# Editing an antibody against an XRE family transcriptional regulator

The target is an XRE family transcriptional regulator from Phyllobacteriaceae: MTQHSPRSSAPKSNPMTPATYEDLDVEAIKAVAAGNASESQQKRAIGWIVHKAAMTHDEPFVPGQPDVTAHLTGRMNVGRQILKLVNVPIHLLTKTERKS

The starting antibody Fv, with its heavy chain (HC) and light chain (LC) each numbered sequentially, is: VH: EVKLHQSGAELVNPGASVKISCKAPGYTYTNQKIEWVKQRPGHGLEWIGEIIPGKGTTNYNEKFKDKATFTADTSSNTAYMQLSSLTSDDSAVYYCAKDEIDYWGQGTTVTVSS VL: DIELTQSPSSMYASLGERVTITCKASQDIDYFVNWFQQKPGKSPKTLIYHTVFLEDGVPSRFSGSGSGQDYSLIISSLEFEDMGIYYCLQFRKRPWTFGGGTKLELK

This is the structural model for those sequences.
Amino acid sequence: MTQHSPRSSAPKSNPMTPATYEDLDVEAIKAVAAGNASESQQKRAIGWIVHKAAMTHDEPFVPGQPDVTAHLTGRMNVGRQILKLVNVPIHLLTKTERKS
Amino acid sequence: EVKLHQSGAELVNPGASVKISCKAPGYTYTNQKIEWVKQRPGHGLEWIGEIIPGKGTTNYNEKFKDKATFTADTSSNTAYMQLSSLTSDDSAVYYCAKDEIDYWGQGTTVTVSS
Amino acid sequence: DIELTQSPSSMYASLGERVTITCKASQDIDYFVNWFQQKPGKSPKTLIYHTVFLEDGVPSRFSGSGSGQDYSLIISSLEFEDMGIYYCLQFRKRPWTFGGGTKLELK
């Protein structure tokens, strides 16, 4: 009787692993938090939050690990909510709350 | 609203220099960038380099490091690009753009006479 | 230098058609992609920044997507005013580089 052992060694995903970042990401996030960001730093900060911190465009499904999948999906949902606000037409806001 | 305003067209002789201005009204960010871009028919768009006027920091595309020199006057919110030793290959439309090329000036046409 | 290959170099499309323009990088550019539109005699206009973010005042029929080396600009329903040349830019690694452009013409 010949048995094939499947390769079992794929590491488990750890959904708590912090998003990767570079020095320019740190500088942009700090500058936004301080109210001192340039336009490019503001765009870099929102890009890092949506693409990297929230993993908004990544596949959240991890086969055989439903708790990890749920965690990654929740993380992704934060990015989707941010994008939703980014895409709200500003004129809809100004008809109820704008001060000129 | 005028975001970036560039100086007018230049007709210049080979071997001369030209200085193009780019005025950005009303901003004060320390890390604000002005980017410079060259466009020629049939050659597309080429990044020349950038300056951060608040710091005086410059980064040049290696291809243009001996051609272009960036300066800025923060009191007038104006960046400058000087092109030296002009040849016919330098005839192009030159743009300034804000930050990572988000907003563009109207362009400055430089024509090097034959 | 990172090379950007745009496809197609030119295309004809009908009003109302969905248009997709692609930009392939020679290496991973990690979402550092802007898209521009240029009309004859005018300076380029930014449409999309950081792959997915619509610049203020740009119609919602424009969108961007992609990751890694492969990025797209999408016009969901072509309008007459969308004729022009489209460029991608990578700003992941200096020198910043542009795609060769895509000329979009009405069929």

Nothing here is measured in a lab: every structure is predicted, and every effect is computed from the modelled interface.

## Around target S40, H51 and K52

What happens with HC D99R and LC D30E? Predicted affinity decreases. Originally HC D99 rests against target S40, and LC D30 forms a salt bridge with target K52. One edit reverses a charge and the other lengthens an acid, but the mutant cannot be placed reliably, so contacts offer no explanation.

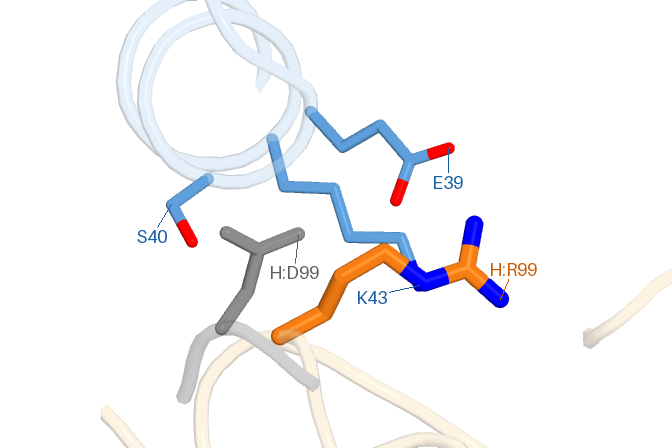
HC D99R beside target E39, S40 and K43, with the old side chain gray, the new one orange and target residues blue. These views use one predicted model apiece and draw its polar contacts as dashes; the text counts only contacts that most of the models share.

How do HC Y29V and D99E fare with LC D30H and Y49S? Computed binding goes down sharply. The edits remove the tyrosines lying against target S38 and K43, along with the acid paired with K52. Any of these could matter, and the new binding geometry is uncertain.

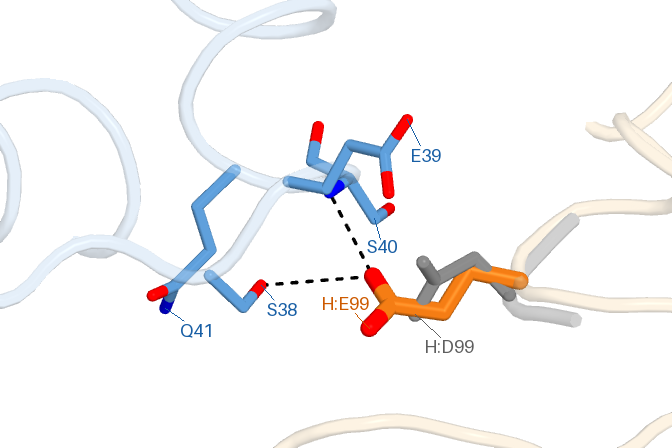
HC D99E with target S38, E39, S40 and Q41.

What about LC Y31N and F32H? Predicted affinity is essentially unchanged, so the starting design stays. LC N31 keeps target H51 but gives up H57, and LC H32 only grazes target R44, where phenylalanine packed. New contacts from LC V52 and L54 to target L83 and N87 may offset those losses.

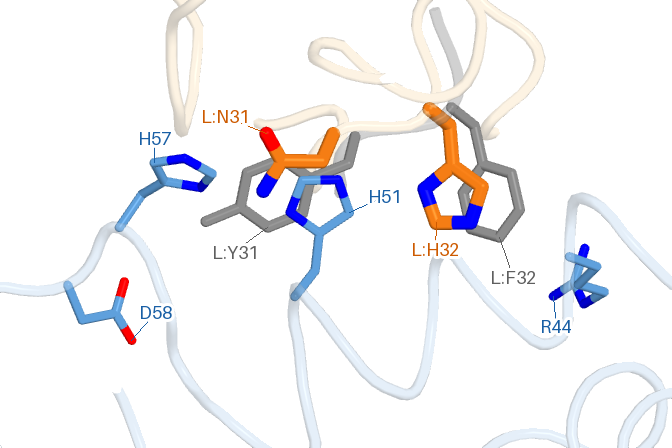
LC Y31N and F32H with target R44, H51, H57 and D58.

What do HC N31S and LC R94S do? The predicted effect is positive, making this the best design so far. The serines contribute little directly: HC S31 brushes target S38 as well as Q41, and LC position 94 has no lasting contact before or after. Elsewhere, LC V52 meets target L83, and LC V52 and L54 gain backbone hydrogen bonds to target N87. The benefit may therefore be indirect.

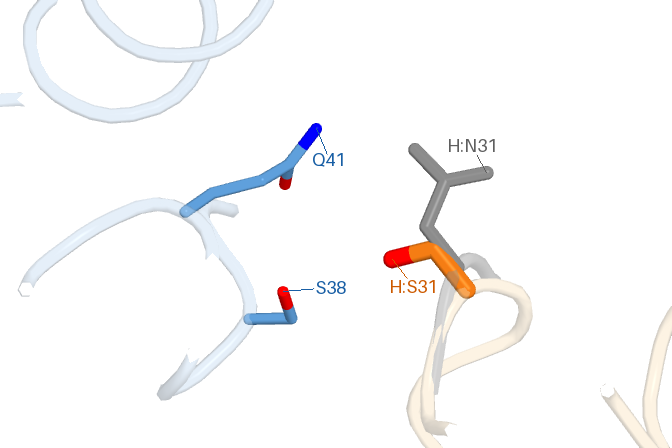
HC N31S beside target S38 and Q41.

## The charged patch at target E39, K43 and R44

With both serines carried forward, what follows from LC D30E and Y49D? The calculation strongly disfavors the pair. An acid near target K43 sounds attractive, but it replaces a ring that packs against that lysine. The longer LC E30 could also disturb the bridge to target K52. Without a dependable model of the complex, both ideas remain guesses.

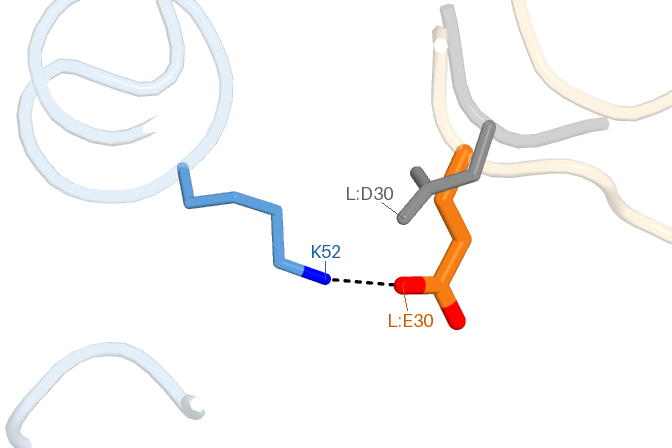
LC D30E beside target K52.

And LC Y31N together with R92L? Predicted affinity decreases steeply. LC N31 again loses target H57, while leucine cannot replace the salt bridge from LC R92 to target E22. The antibody shifts, forming other salt bridges but losing LC V52's contacts with target L83 and N87. Since Y31N was tolerated in an earlier pairing, R92L is the likelier cause.

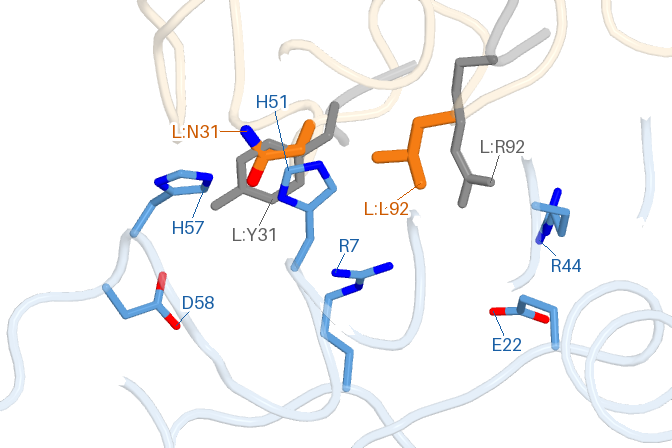
LC Y31N and R92L with target R7, E22, R44, H51, H57 and D58.

How does the design respond to HC D99E and Y103E? Computed binding goes up, and both edits are kept. HC D99 touched target S40 but sat near the like charge of E39. Glutamate, one carbon longer, avoids that pairing and hydrogen bonds to S40, including its backbone. HC E103 gives up only a faint touch on target E39. The contacts point to D99E, although neither edit is tested alone.

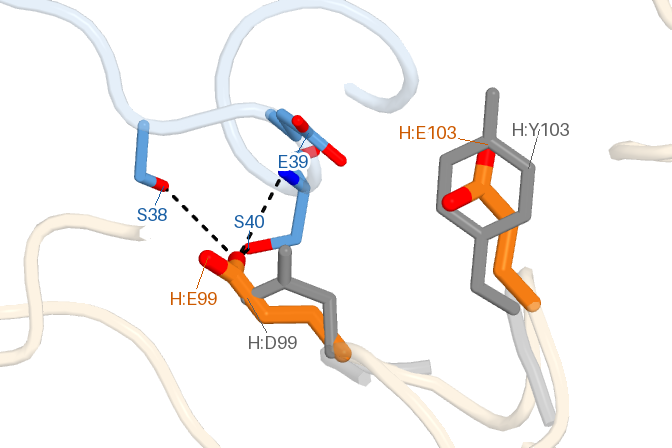
HC D99E and Y103E with target S38, E39 and S40.

What comes of HC Q32E, G54K, D102N and E103G? This mutant is favored by the calculation and becomes the best design so far. HC D102 formed a salt bridge with target K43 at the price of sitting near acidic E39. Neutral asparagine packs against both and hydrogen bonds to K43, plausibly keeping the attraction without the repulsion. HC position 32 still lies against target S38, and HC positions 54 and 103 still lack stable contacts. Credit belongs to the set.

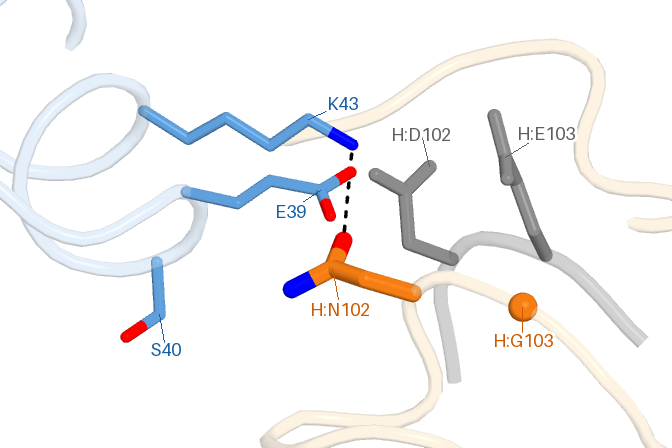
HC D102N and E103G with target E39, S40 and K43.

## From target S38 across to H51 and H57

Building on that set, what do HC N102Q and LC Y31H bring? The predicted effect is strongly negative. HC Q102 still bonds to target K43 but no longer packs against E39, while LC H31 retains target H51 and H57. The antibody moves, however, and HC E99 loses its hold on target S40. Even conservative edits seem able to upset neighboring contacts.

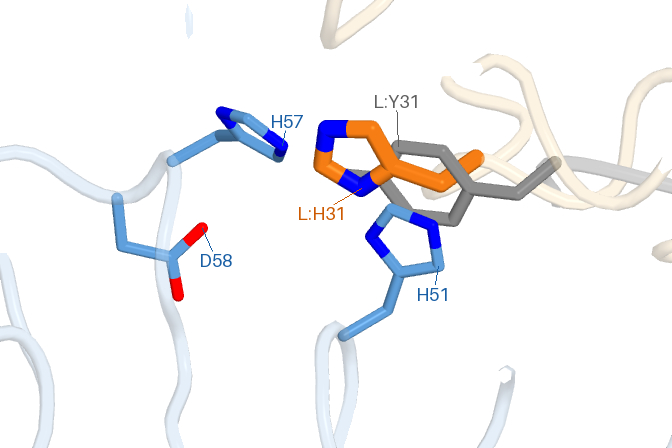
LC Y31H with target H51, H57 and D58.

What if HC E32N is paired with LC H50D? Computed binding falls a long way. HC N32 only skims target S38. LC D50 preserves the backbone hydrogen bond to target H51 but loses the histidine's packing against K43 and R44. Lysine and arginine have long hydrocarbon stems, which a ring probably covers better than a short acid does.

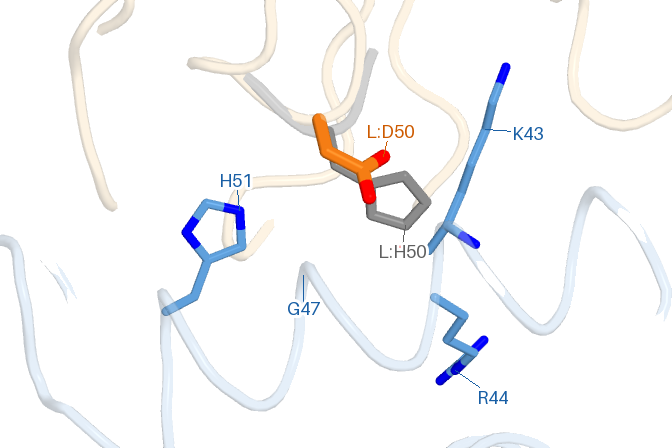
LC H50D with target K43, R44, G47 and H51.

Where do LC Y31M and Y49E lead? To a large decrease in predicted affinity. The rings that met target H51, H57 and K43 are gone, and no trustworthy arrangement emerges to show what replaces them. Serine, aspartate and glutamate at LC position 49 have now all accompanied large losses, though always alongside other edits.

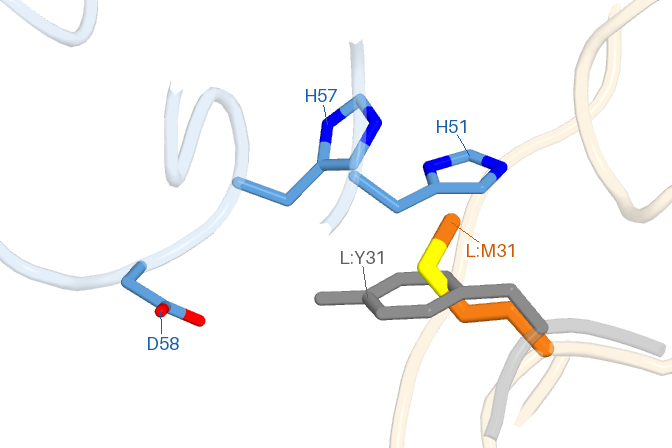
LC Y31M, laid onto the earlier design's pose, with target H51, H57 and D58.

## The HC CDR3 loop and its neighbors

What is the effect of HC K98H and N102K with LC F32D and E55Y? The calculation disfavors them. Salt bridges from HC K98 to target E39 and from LC E55 to target K43 disappear, as does HC N102's hydrogen bond. HC K102 and LC Y55 merely lean on target K43. In the shifted complex, LC D32 pairs with target K52 instead of covering R44, apparently too little compensation.

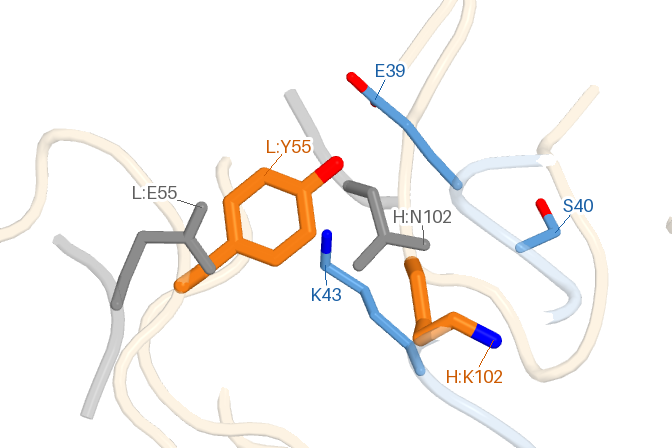
HC N102K and LC E55Y with target E39, S40 and K43.

How about HC K98T and E100S? Computed binding goes down. Neither new residue holds a target contact. HC E100 hardly reached target S40, so losing the bridge from HC K98 to target E39 is the more obvious cost. The LC backbone bonds to target N87 also vanish.

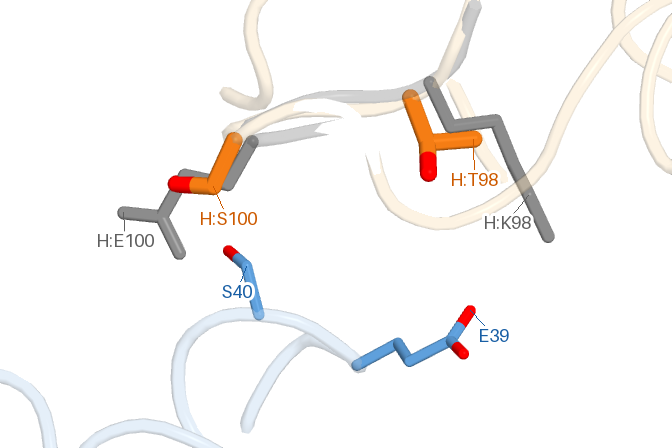
HC K98T and E100S beside target E39 and S40.

What happens with LC Y31S and Y49F? Predicted affinity drops greatly. LC S31 keeps target H51 but not H57, while LC F49 still packs against target K43. The antibody repositions, losing contacts with target S38, S40 and R44. The missing ring at 31, the missing hydroxyl at 49, or both could be responsible.

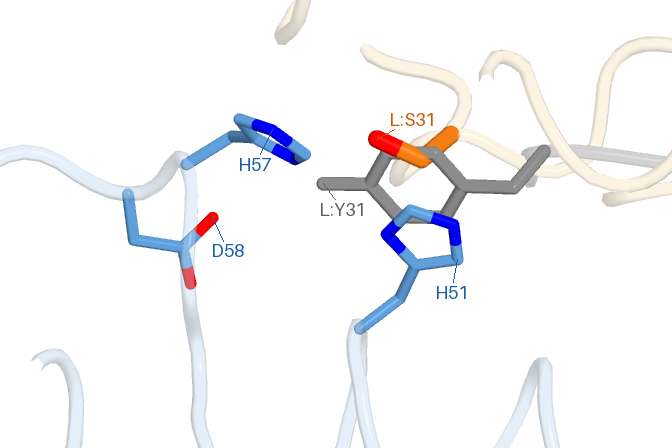
LC Y31S with target H51, H57 and D58.

How does HC N102Q fare alongside LC F32L, L54F and E55D? The combination is heavily disfavored by the calculation. HC Q102 again keeps target K43 without E39, and LC D55 preserves the K43 salt bridge. But LC L32 scarcely reaches target R44, and both LC positions 52 and 54 lose their backbone bonds to target N87. Satisfying K43 alone appears insufficient.

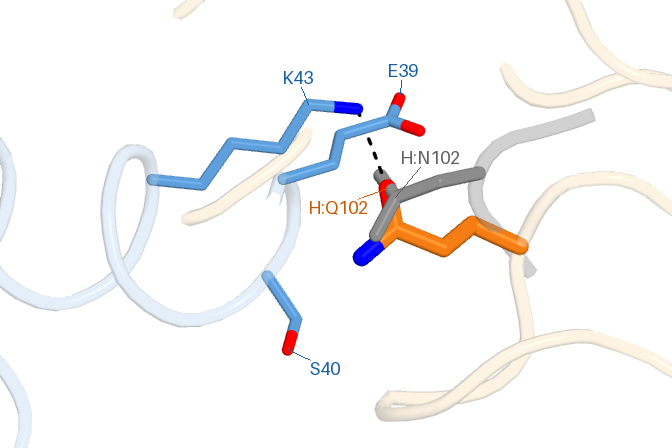
HC N102Q with target E39, S40 and K43.

What do HC E32Y and LC F32I change? The predicted effect is negative. HC Y32 leaves target S38, although HC Y29 moves against it. LC I32 makes only glancing contact with target R44, and the backbone bonds to target N87 are lost again. A flat phenyl ring may suit the arginine better than a branched side chain.

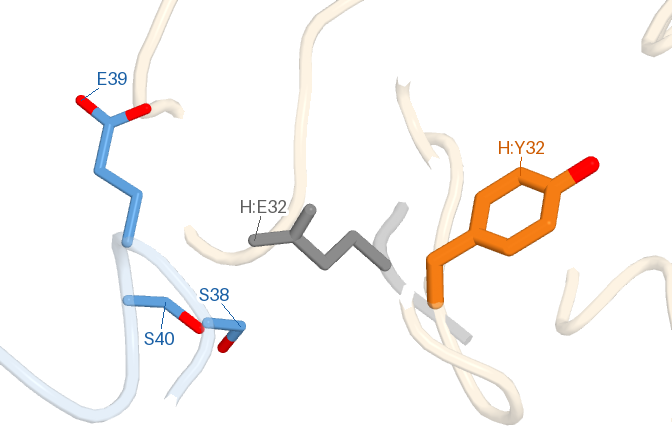
HC E32Y with target S38, E39 and S40.

## What this target wants from a binder

The best design overall carries HC N31S, Q32E, G54K, D99E, D102N and Y103G, plus LC R94S. Its predicted binding is far better than the starting design's, and its interface is modelled with confidence.

Its sequence is: VH: EVKLHQSGAELVNPGASVKISCKAPGYTYTSEKIEWVKQRPGHGLEWIGEIIPKKGTTNYNEKFKDKATFTADTSSNTAYMQLSSLTSDDSAVYYCAKEEINGWGQGTTVTVSS VL: DIELTQSPSSMYASLGERVTITCKASQDIDYFVNWFQQKPGKSPKTLIYHTVFLEDGVPSRFSGSGSGQDYSLIISSLEFEDMGIYYCLQFRKSPWTFGGGTKLELK

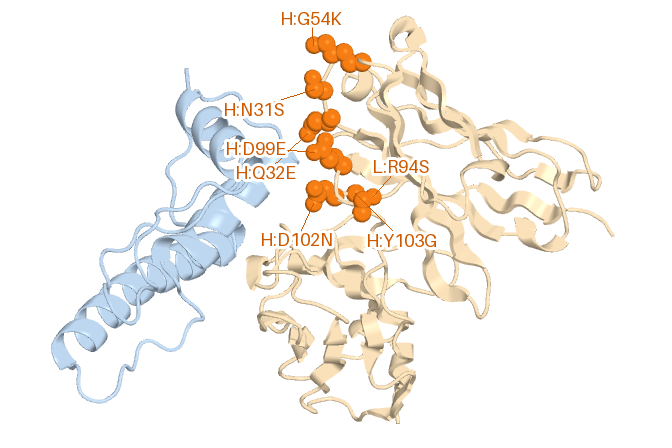
The final complex, with the target pale blue, the binder pale orange and side chains that differ from the start as orange spheres.

At target E39, S40 and K43, the predictions favor closely matched polar partners: lysine at HC 98 for the acid, glutamate at HC 99 for the serine, and neutral asparagine at HC 102 between the opposite charges. The favored designs also keep salt bridges from LC D30, E55 and R92 to target K52, K43 and E22, respectively.

LC rings supply much of the packing: Y31 against target H51 and H57, and F32, Y49 and H50 against target K43 and R44. LC F53, never edited, covers the hydrophobic patch of target I46, G47, V50, L83 and V86, while LC V52 and L54 make backbone bonds to target N87.

Because edits always come in groups, advice on single positions is inference. Still, the predictions argue against swapping those rings for acids or aliphatic side chains, lengthening HC N102, or removing the charges of HC K98 and LC R92.